Researcher: The target is a TAXI family TRAP transporter solute-binding subunit from Rhodococcus.

Target sequence: MDAAYSHPSGELAAVGCVYENYFQVAVRADSDIESMDGLRGRKVSIGAPGSGATEVSQRVLRAAGVADGGAVEQVRLSMSSAADALTGNEIDAVMWAGGLPTPAFAQPRAAIRLLDLGTVVTDLRREFGTAYEAVPVPPNVYGEHPEVTTVGIPNLLLAHLDVPDRVVAALVSVLLDQSSALVPGQAIGSQFLDARSLVMTGSIPLHPGAEQEYRRRHG

Starting minibinder: DELSEEQEEDIKRELLEFLRPKFQMFMLGYDDPQDGAIYIDDDDDKFVVVISSVDYDDDDDDDFDFSRV

Here is the predicted structure of the unmutated complex.
Amino acid sequence: MDAAYSHPSGELAAVGCVYENYFQVAVRADSDIESMDGLRGRKVSIGAPGSGATEVSQRVLRAAGVADGGAVEQVRLSMSSAADALTGNEIDAVMWAGGLPTPAFAQPRAAIRLLDLGTVVTDLRREFGTAYEAVPVPPNVYGEHPEVTTVGIPNLLLAHLDVPDRVVAALVSVLLDQSSALVPGQAIGSQFLDARSLVMTGSIPLHPGAEQEYRRRHG
Amino acid sequence: DELSEEQEEDIKRELLEFLRPKFQMFMLGYDDPQDGAIYIDDDDDKFVVVISSVDYDDDDDDDFDFSRV
Repeated sequence: MDAAYSHPSGELAAVGCVYENYFQVAVRADSDIESMDGLRGRKVSIGAPGSGATEVSQRVLRAAGVADGGAVEQVRLSMSSAADALTGNEIDAVMWAGGLPTPAFAQPRAAIRLLDLGTVVTDLRREFGTAYEAVPVPPNVYGEHPEVTTVGIPNLLLAHLDVPDRVVAALVSVLLDQSSALVPGQAIGSQFLDARSLVMTGSIPLHPGAEQEYRRRHG
Repeated sequence: DELSEEQEEDIKRELLEFLRPKFQMFMLGYDDPQDGAIYIDDDDDKFVVVISSVDYDDDDDDDFDFSRV
């Protein structure tokens, strides 16, 4: 019997919280849709088939009270296809998780605007847990719109517990020392690779090697 | 458990070159978020590291397939 059967090979621990995606809902700038409730009877892209964005989209629709009985005509499009369909007037809204701005939607052809998700975040946190965060979006990220609230979704770098502590410490060192090489210059907001952000892994404990390296660097 | 300074720096270089394009892709939102595995070859050892979107709901553990790591 090999060692894989004596240790759970799939057991994972956190190296760090390495970036956030922002859940966004957009309509064309000239749309009469002003809120999530306005999506009733509309055609809405909820993300690419099999993507994590589709799961979050369905939770958001539920939290907004518009998931019942086919209230929204849901279609499954990739980011690029959804952007084309929205600006081409083939769908009424797009739901996705991405950066601020998300390149697929920073198009010159037609302005879009984000819907405010502030009340949805409250219900998401109550129903699905506190990992979802309220994140303010400055005005005019994609077109003319006031400051709105998005949903922040953290992403973790995980390592098997069997990965040697020194290898995980090297991972942490790369994240901290090479952050300028890792974070694109176009990224805005909370995409920071510093110790305070990285250790915010929620209920998932740090790998011992990561904990040791973060402690070694404590200043 | 000991790595020479040269071995440690080689590992860090490999990690940086593997992570950089993935971080740029994910942080700029060119692709939908998805789990990924990182394969790291250190002599006879292979290490698997996964990037995962965090979902703290216990009911969603089935979206994370340990067999892929």

Modeller: All structures and binding effects here are computed, not measured.

Researcher: What does V50Y do to the starting binder?

Modeller: Predicted binding is unchanged, so valine stays. On the binder's second strand, either residue makes a backbone hydrogen bond with target L158. Tyrosine also reaches target L12 and H160, without evident benefit.

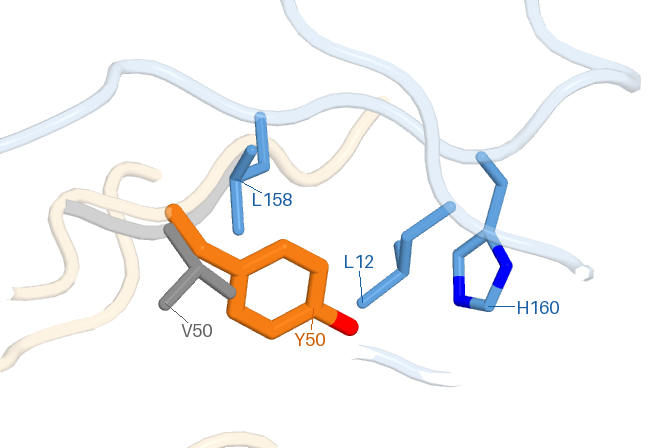
V50Y near target L12, L158 and H160, with the old side chain gray, the new one orange and target residues blue. Dashes in these pictures mark polar contacts in a single prediction; some don't hold up in repeat predictions, and the text doesn't count them.

Researcher: What about L3E/L15F/L16F, in the first helix?

Modeller: Predicted binding is improved, making this the best design so far. Binder F15 keeps target L171 and V174 and trades A170 for L157 and L175. Binder F16 adds target A181 to V174, Q178 and L182, while position 3 leaves target R166. The larger rings plausibly fill this hydrophobic surface better, though no mutation is tested alone.

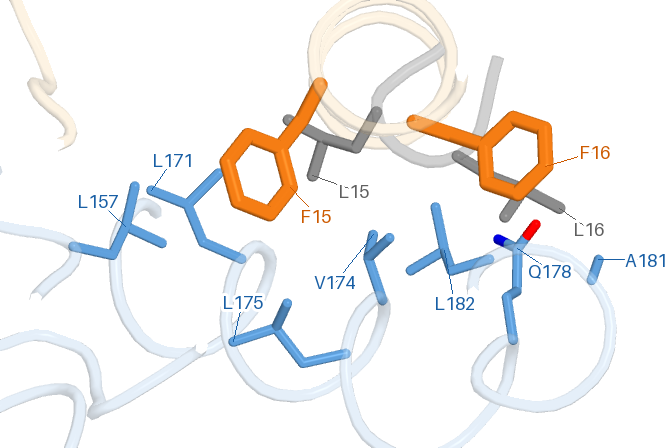
L15F and L16F with target L157, L171, V174, L175, Q178, A181 and L182.

Researcher: And D42E/D62T/D63T on top of that?

Modeller: The combination is predicted to be harmful and is dropped. Position 42, on the first strand, loses its salt bridge to target R166. In the binder's tail, T62 only grazes target P184 and T63 finds no lasting partner. The binder also sits differently, so the lost bridge need not be the cause.

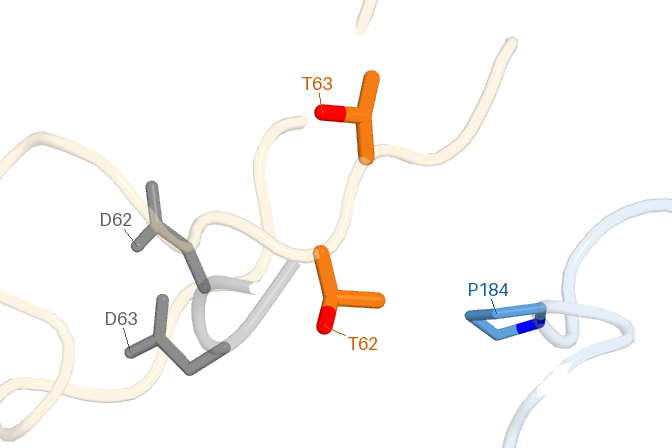
D62T and D63T with target P184, the old binder overlaid on the new pose.

Researcher: How does L28A fare?

Modeller: It is predicted to be helpful and is carried forward. Leucine, late in the first helix, rests against target P184 and Q186, whereas alanine merely brushes M79, T102 and P103. The binder shifts: its F23 gains target P184 and F192, and its M27 gives up target Y19 and V183 but gains a backbone hydrogen bond with G99. Removing bulk seems to let the neighbours settle better.

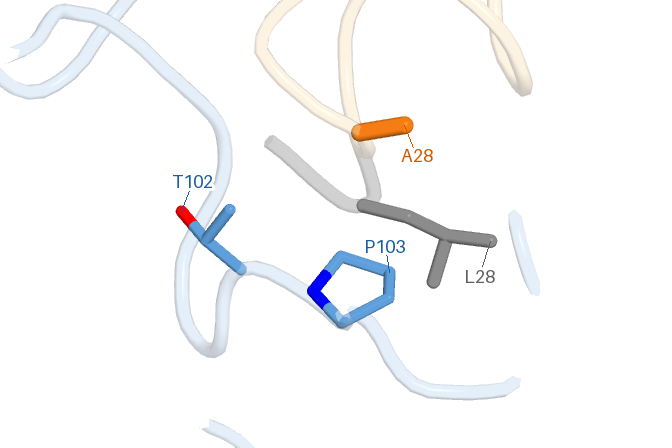
L28A with target T102 and P103, the old binder overlaid on the new pose.

Researcher: What happens with A28F/D42Y/Y56N?

Modeller: Predicted binding is greatly reduced, so none is kept. Binder F28 only skims the target around G99 and P103, and binder F23 loses target P184 and F192, again suggesting that bulk at 28 interferes. However, binder Y42 also swaps the R166 salt bridge for contact with target V163 and V167, so the blame may be shared. Position 56 has no stable partner either way.

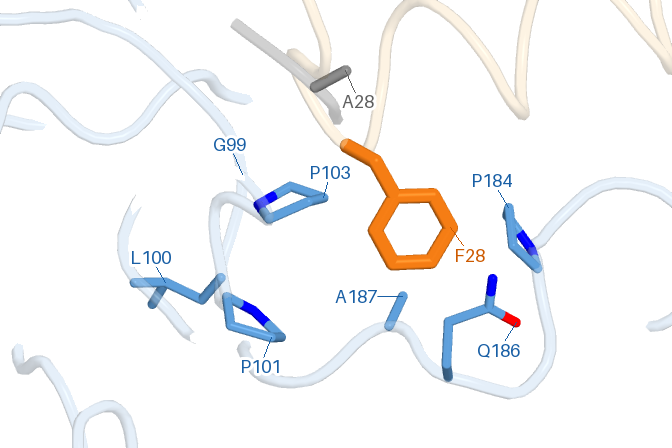
A28F with target G99, L100, P101, P103, P184, Q186 and A187.

Researcher: And M27R alone?

Modeller: This mutation is predicted to be harmful, so methionine stays. It lies against target G99, L100, P101, P184, Q186, A187 and F192. Arginine retains only P184 and A187 and loses the backbone bond to G99. A charged tip probably suits this largely nonpolar site poorly.

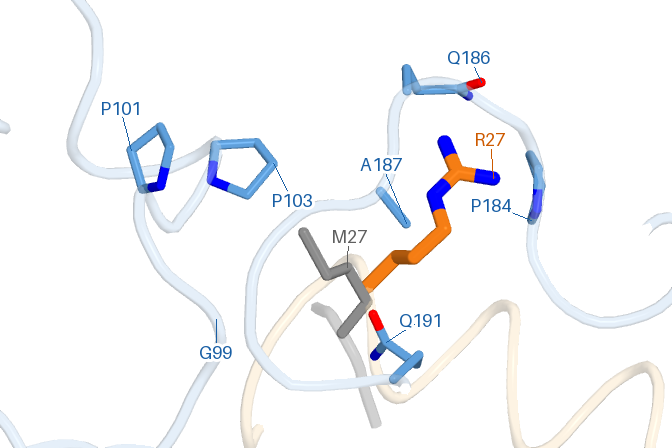
M27R with target G99, P101, P103, P184, Q186, A187 and Q191.

Researcher: What comes of F15L/M27F/D57E?

Modeller: Predicted binding is reduced, and the best design so far stands. Leucine at binder position 15 loses target L157, V174 and L175, though it regains A170. Binder F27 preserves the bond to target G99 but loses F192, and position 57 stays unengaged. Poorer hydrophobic filling is a plausible cause, but the mutations cannot be separated.

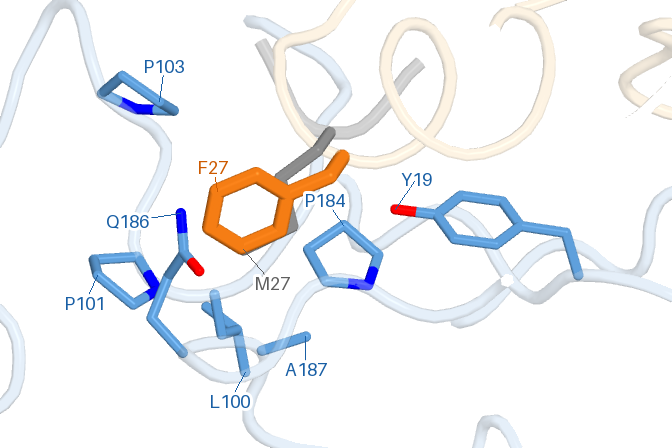
M27F with target Y19, L100, P101, P103, P184, Q186 and A187.

Researcher: How about F16K/F26M/V48Y?

Modeller: These are predicted to be very harmful together and are discarded. Binder K16 hydrogen-bonds to target Q178 but abandons V174, A181 and L182, and losing that nonpolar cover may be costly. Binder M26 still meets target Y19. Position 48, previously in faint contact with target L158 to H160, now leans on target Y5 and H7.

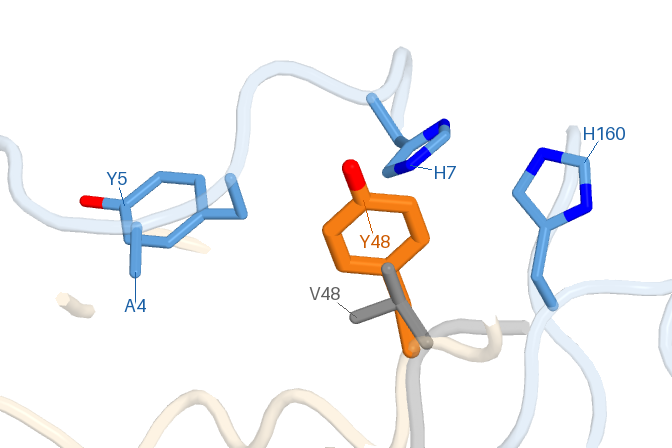
V48Y with target A4, Y5, H7 and H160.

Researcher: What does F15I/L19V/D42E do?

Modeller: Predicted binding is sharply reduced, so the set is dropped. Binder I15 no longer reaches target L157 and L175, and V19 only grazes target L182, where leucine sat firmly. Binder E42 keeps the salt bridge to target R166 this time. That points toward the smaller, beta-branched residues, which fill less space and generally favor helices less.

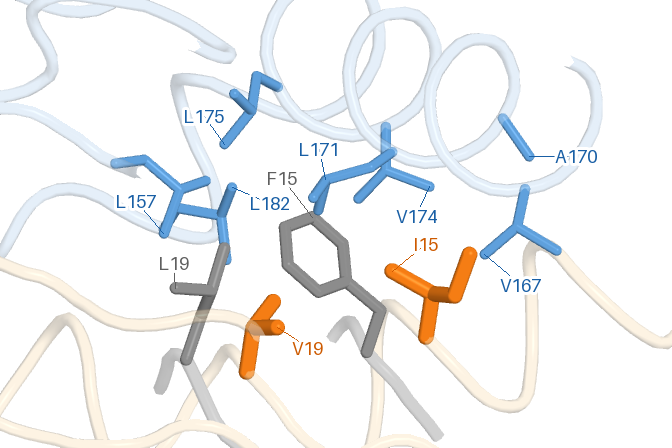
F15I and L19V with target L157, V167, A170, L171, V174, L175 and L182.

Researcher: And D42E/F47L/S52Q, on the strands?

Modeller: The trial is predicted to be harmless, though it is not adopted. Position 42 loses its bridge to target R166, position 47 leaves target V163 and P164, and position 52 loses its backbone bond with target L156. The contacts do not explain why these losses are tolerated.

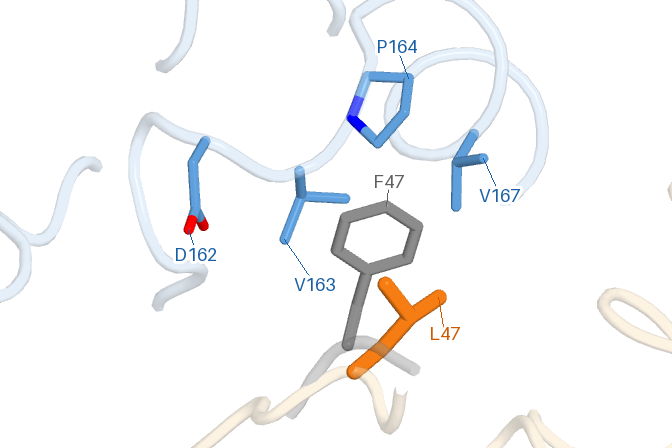
F47L with target D162, V163, P164 and V167.

Researcher: What about Y56V/S67F?

Modeller: Predicted binding is essentially unchanged, and neither is kept. Position 56, in the second helix, goes from no stable contact to brushing target E55 and R59. In the tail, position 67 loses target A4. Neither new side chain finds a hydrophobic surface to settle on.

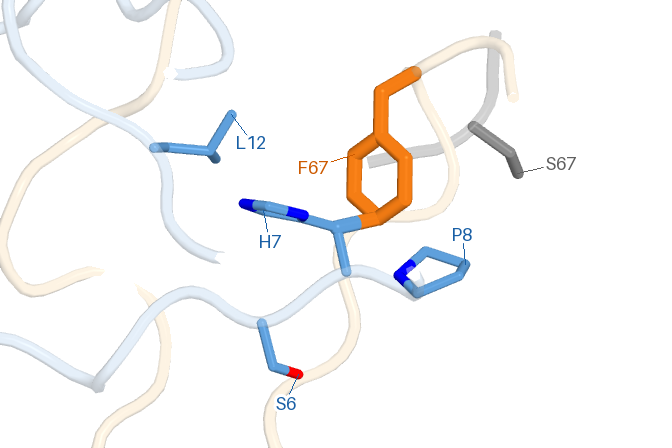
S67F with target S6, H7, P8 and L12, the old binder overlaid on the new pose.

Researcher: How does E8M/D31L/D57Y compare?

Modeller: It leaves predicted binding about unchanged, so the best design so far stands. Binder M8 adds target R166 and V167 to A170. Loop residue L31 settles against target N21, which aspartate only skimmed, and binder Y57 finds target I204. Extra contacts alone do not guarantee a gain.

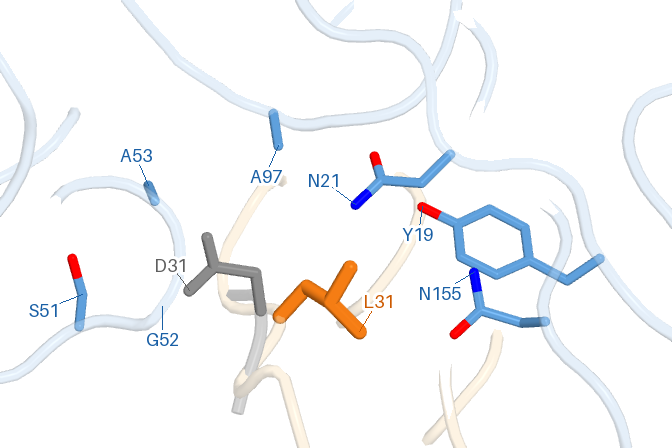
D31L with target Y19, N21, S51, G52, A53, A97 and N155.

Researcher: And E8K/I11H/D31Y?

Modeller: This set is predicted to be strongly harmful and is rejected. Binder positions 8 and 11 lose target A170 and V167 respectively, and binder F15 slips off target L157 and L175. Binder Y31 hardly reaches target A97. The charge reversal and more polar histidine may unseat the first helix, but no mutation is isolated.

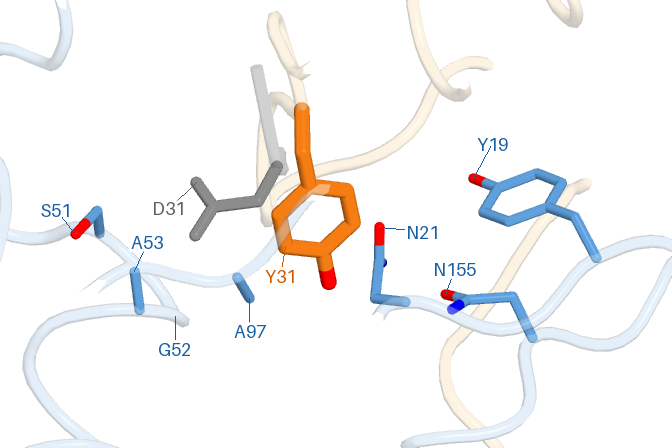
D31Y with target Y19, N21, S51, G52, A53, A97 and N155.

Researcher: What happens with V50A/D57V?

Modeller: Predicted binding is improved, and both are carried forward. Binder A50 sheds valine's packing against target Y5 and L158 but keeps the backbone bond to L158. Binder V57 meets target I204, where aspartate had no partner. Elsewhere, binder I40 and D42 gain target V167, and binder F64 gains target L12. Tyrosine at 57 also reached I204 without an overall gain, so these wider adjustments may matter.

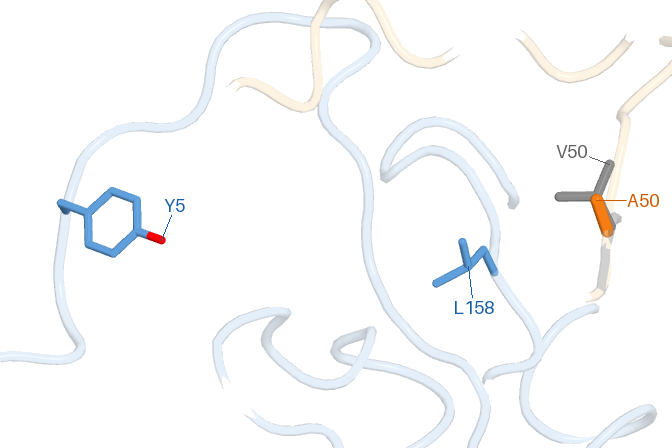
V50A with target Y5 and L158.

Researcher: And D31Y/D32R/S52A?

Modeller: Together they are predicted to be helpful and are kept. Both loop aspartates made only glancing contact around target S51. Now binder Y31 nestles among target N21, G52, V56, A97 and I153, with hydrogen bonds involving backbone to S51, G52 and A97. Binder R32 adds one to target N155, and binder A52 retains the backbone bond with target L156. Since the same tyrosine hardly engaged alongside E8K/I11H, its fit probably depends on the surrounding sequence.

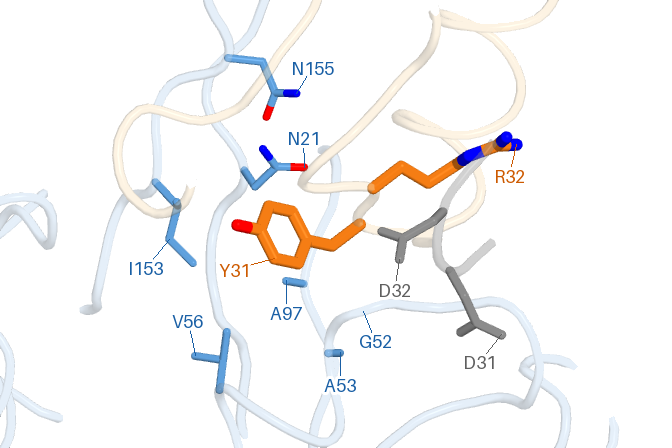
D31Y and D32R with target N21, G52, A53, V56, A97, I153 and N155, the old binder overlaid on the new pose.

Researcher: Which design is best overall?

Modeller: The one carrying L3E/L15F/L16F/L28A/D31Y/D32R/V50A/S52A/D57V. Its predicted binding is greatly improved over the start, and its interface is modelled with confidence.

Final sequence: DEESEEQEEDIKREFFEFLRPKFQMFMAGYYRPQDGAIYIDDDDDKFVVAIASVDYVDDDDDDFDFSRV

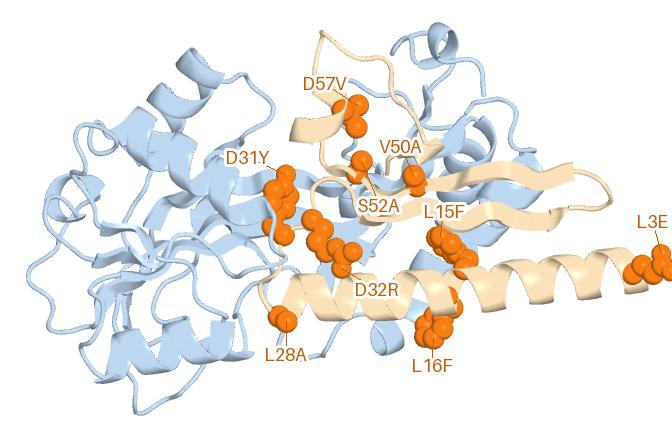
The whole final complex, with the target pale blue, the binder pale orange and side chains that differ from the start as orange spheres.

Researcher: What does this target want from a binder?

Modeller: The predictions favor a helix with large hydrophobic side chains: binder F15, F16, L19 and F23 cover the surface around target L171, V174, L175 and L182. Single mutations support methionine over arginine at 27 and alanine over leucine at 28. Most other preferences are inferred from grouped changes.

The binder's second strand pairs with target L156 and L158 through its backbone, so alanine suffices at 50 and 52. The favored design also places loop residue Y31 against target G52 and A97, with R32 beside it, and nonpolar V57 against target I204. Binder D42 and D55 form salt bridges with target R166 and R59 respectively, though these appear dispensable.

The predictions argue against smaller side chains at binder positions 15 and 19, positive charge at 16 or 27, bulk at 28 and, more tentatively, lysine at 8 combined with histidine at 11.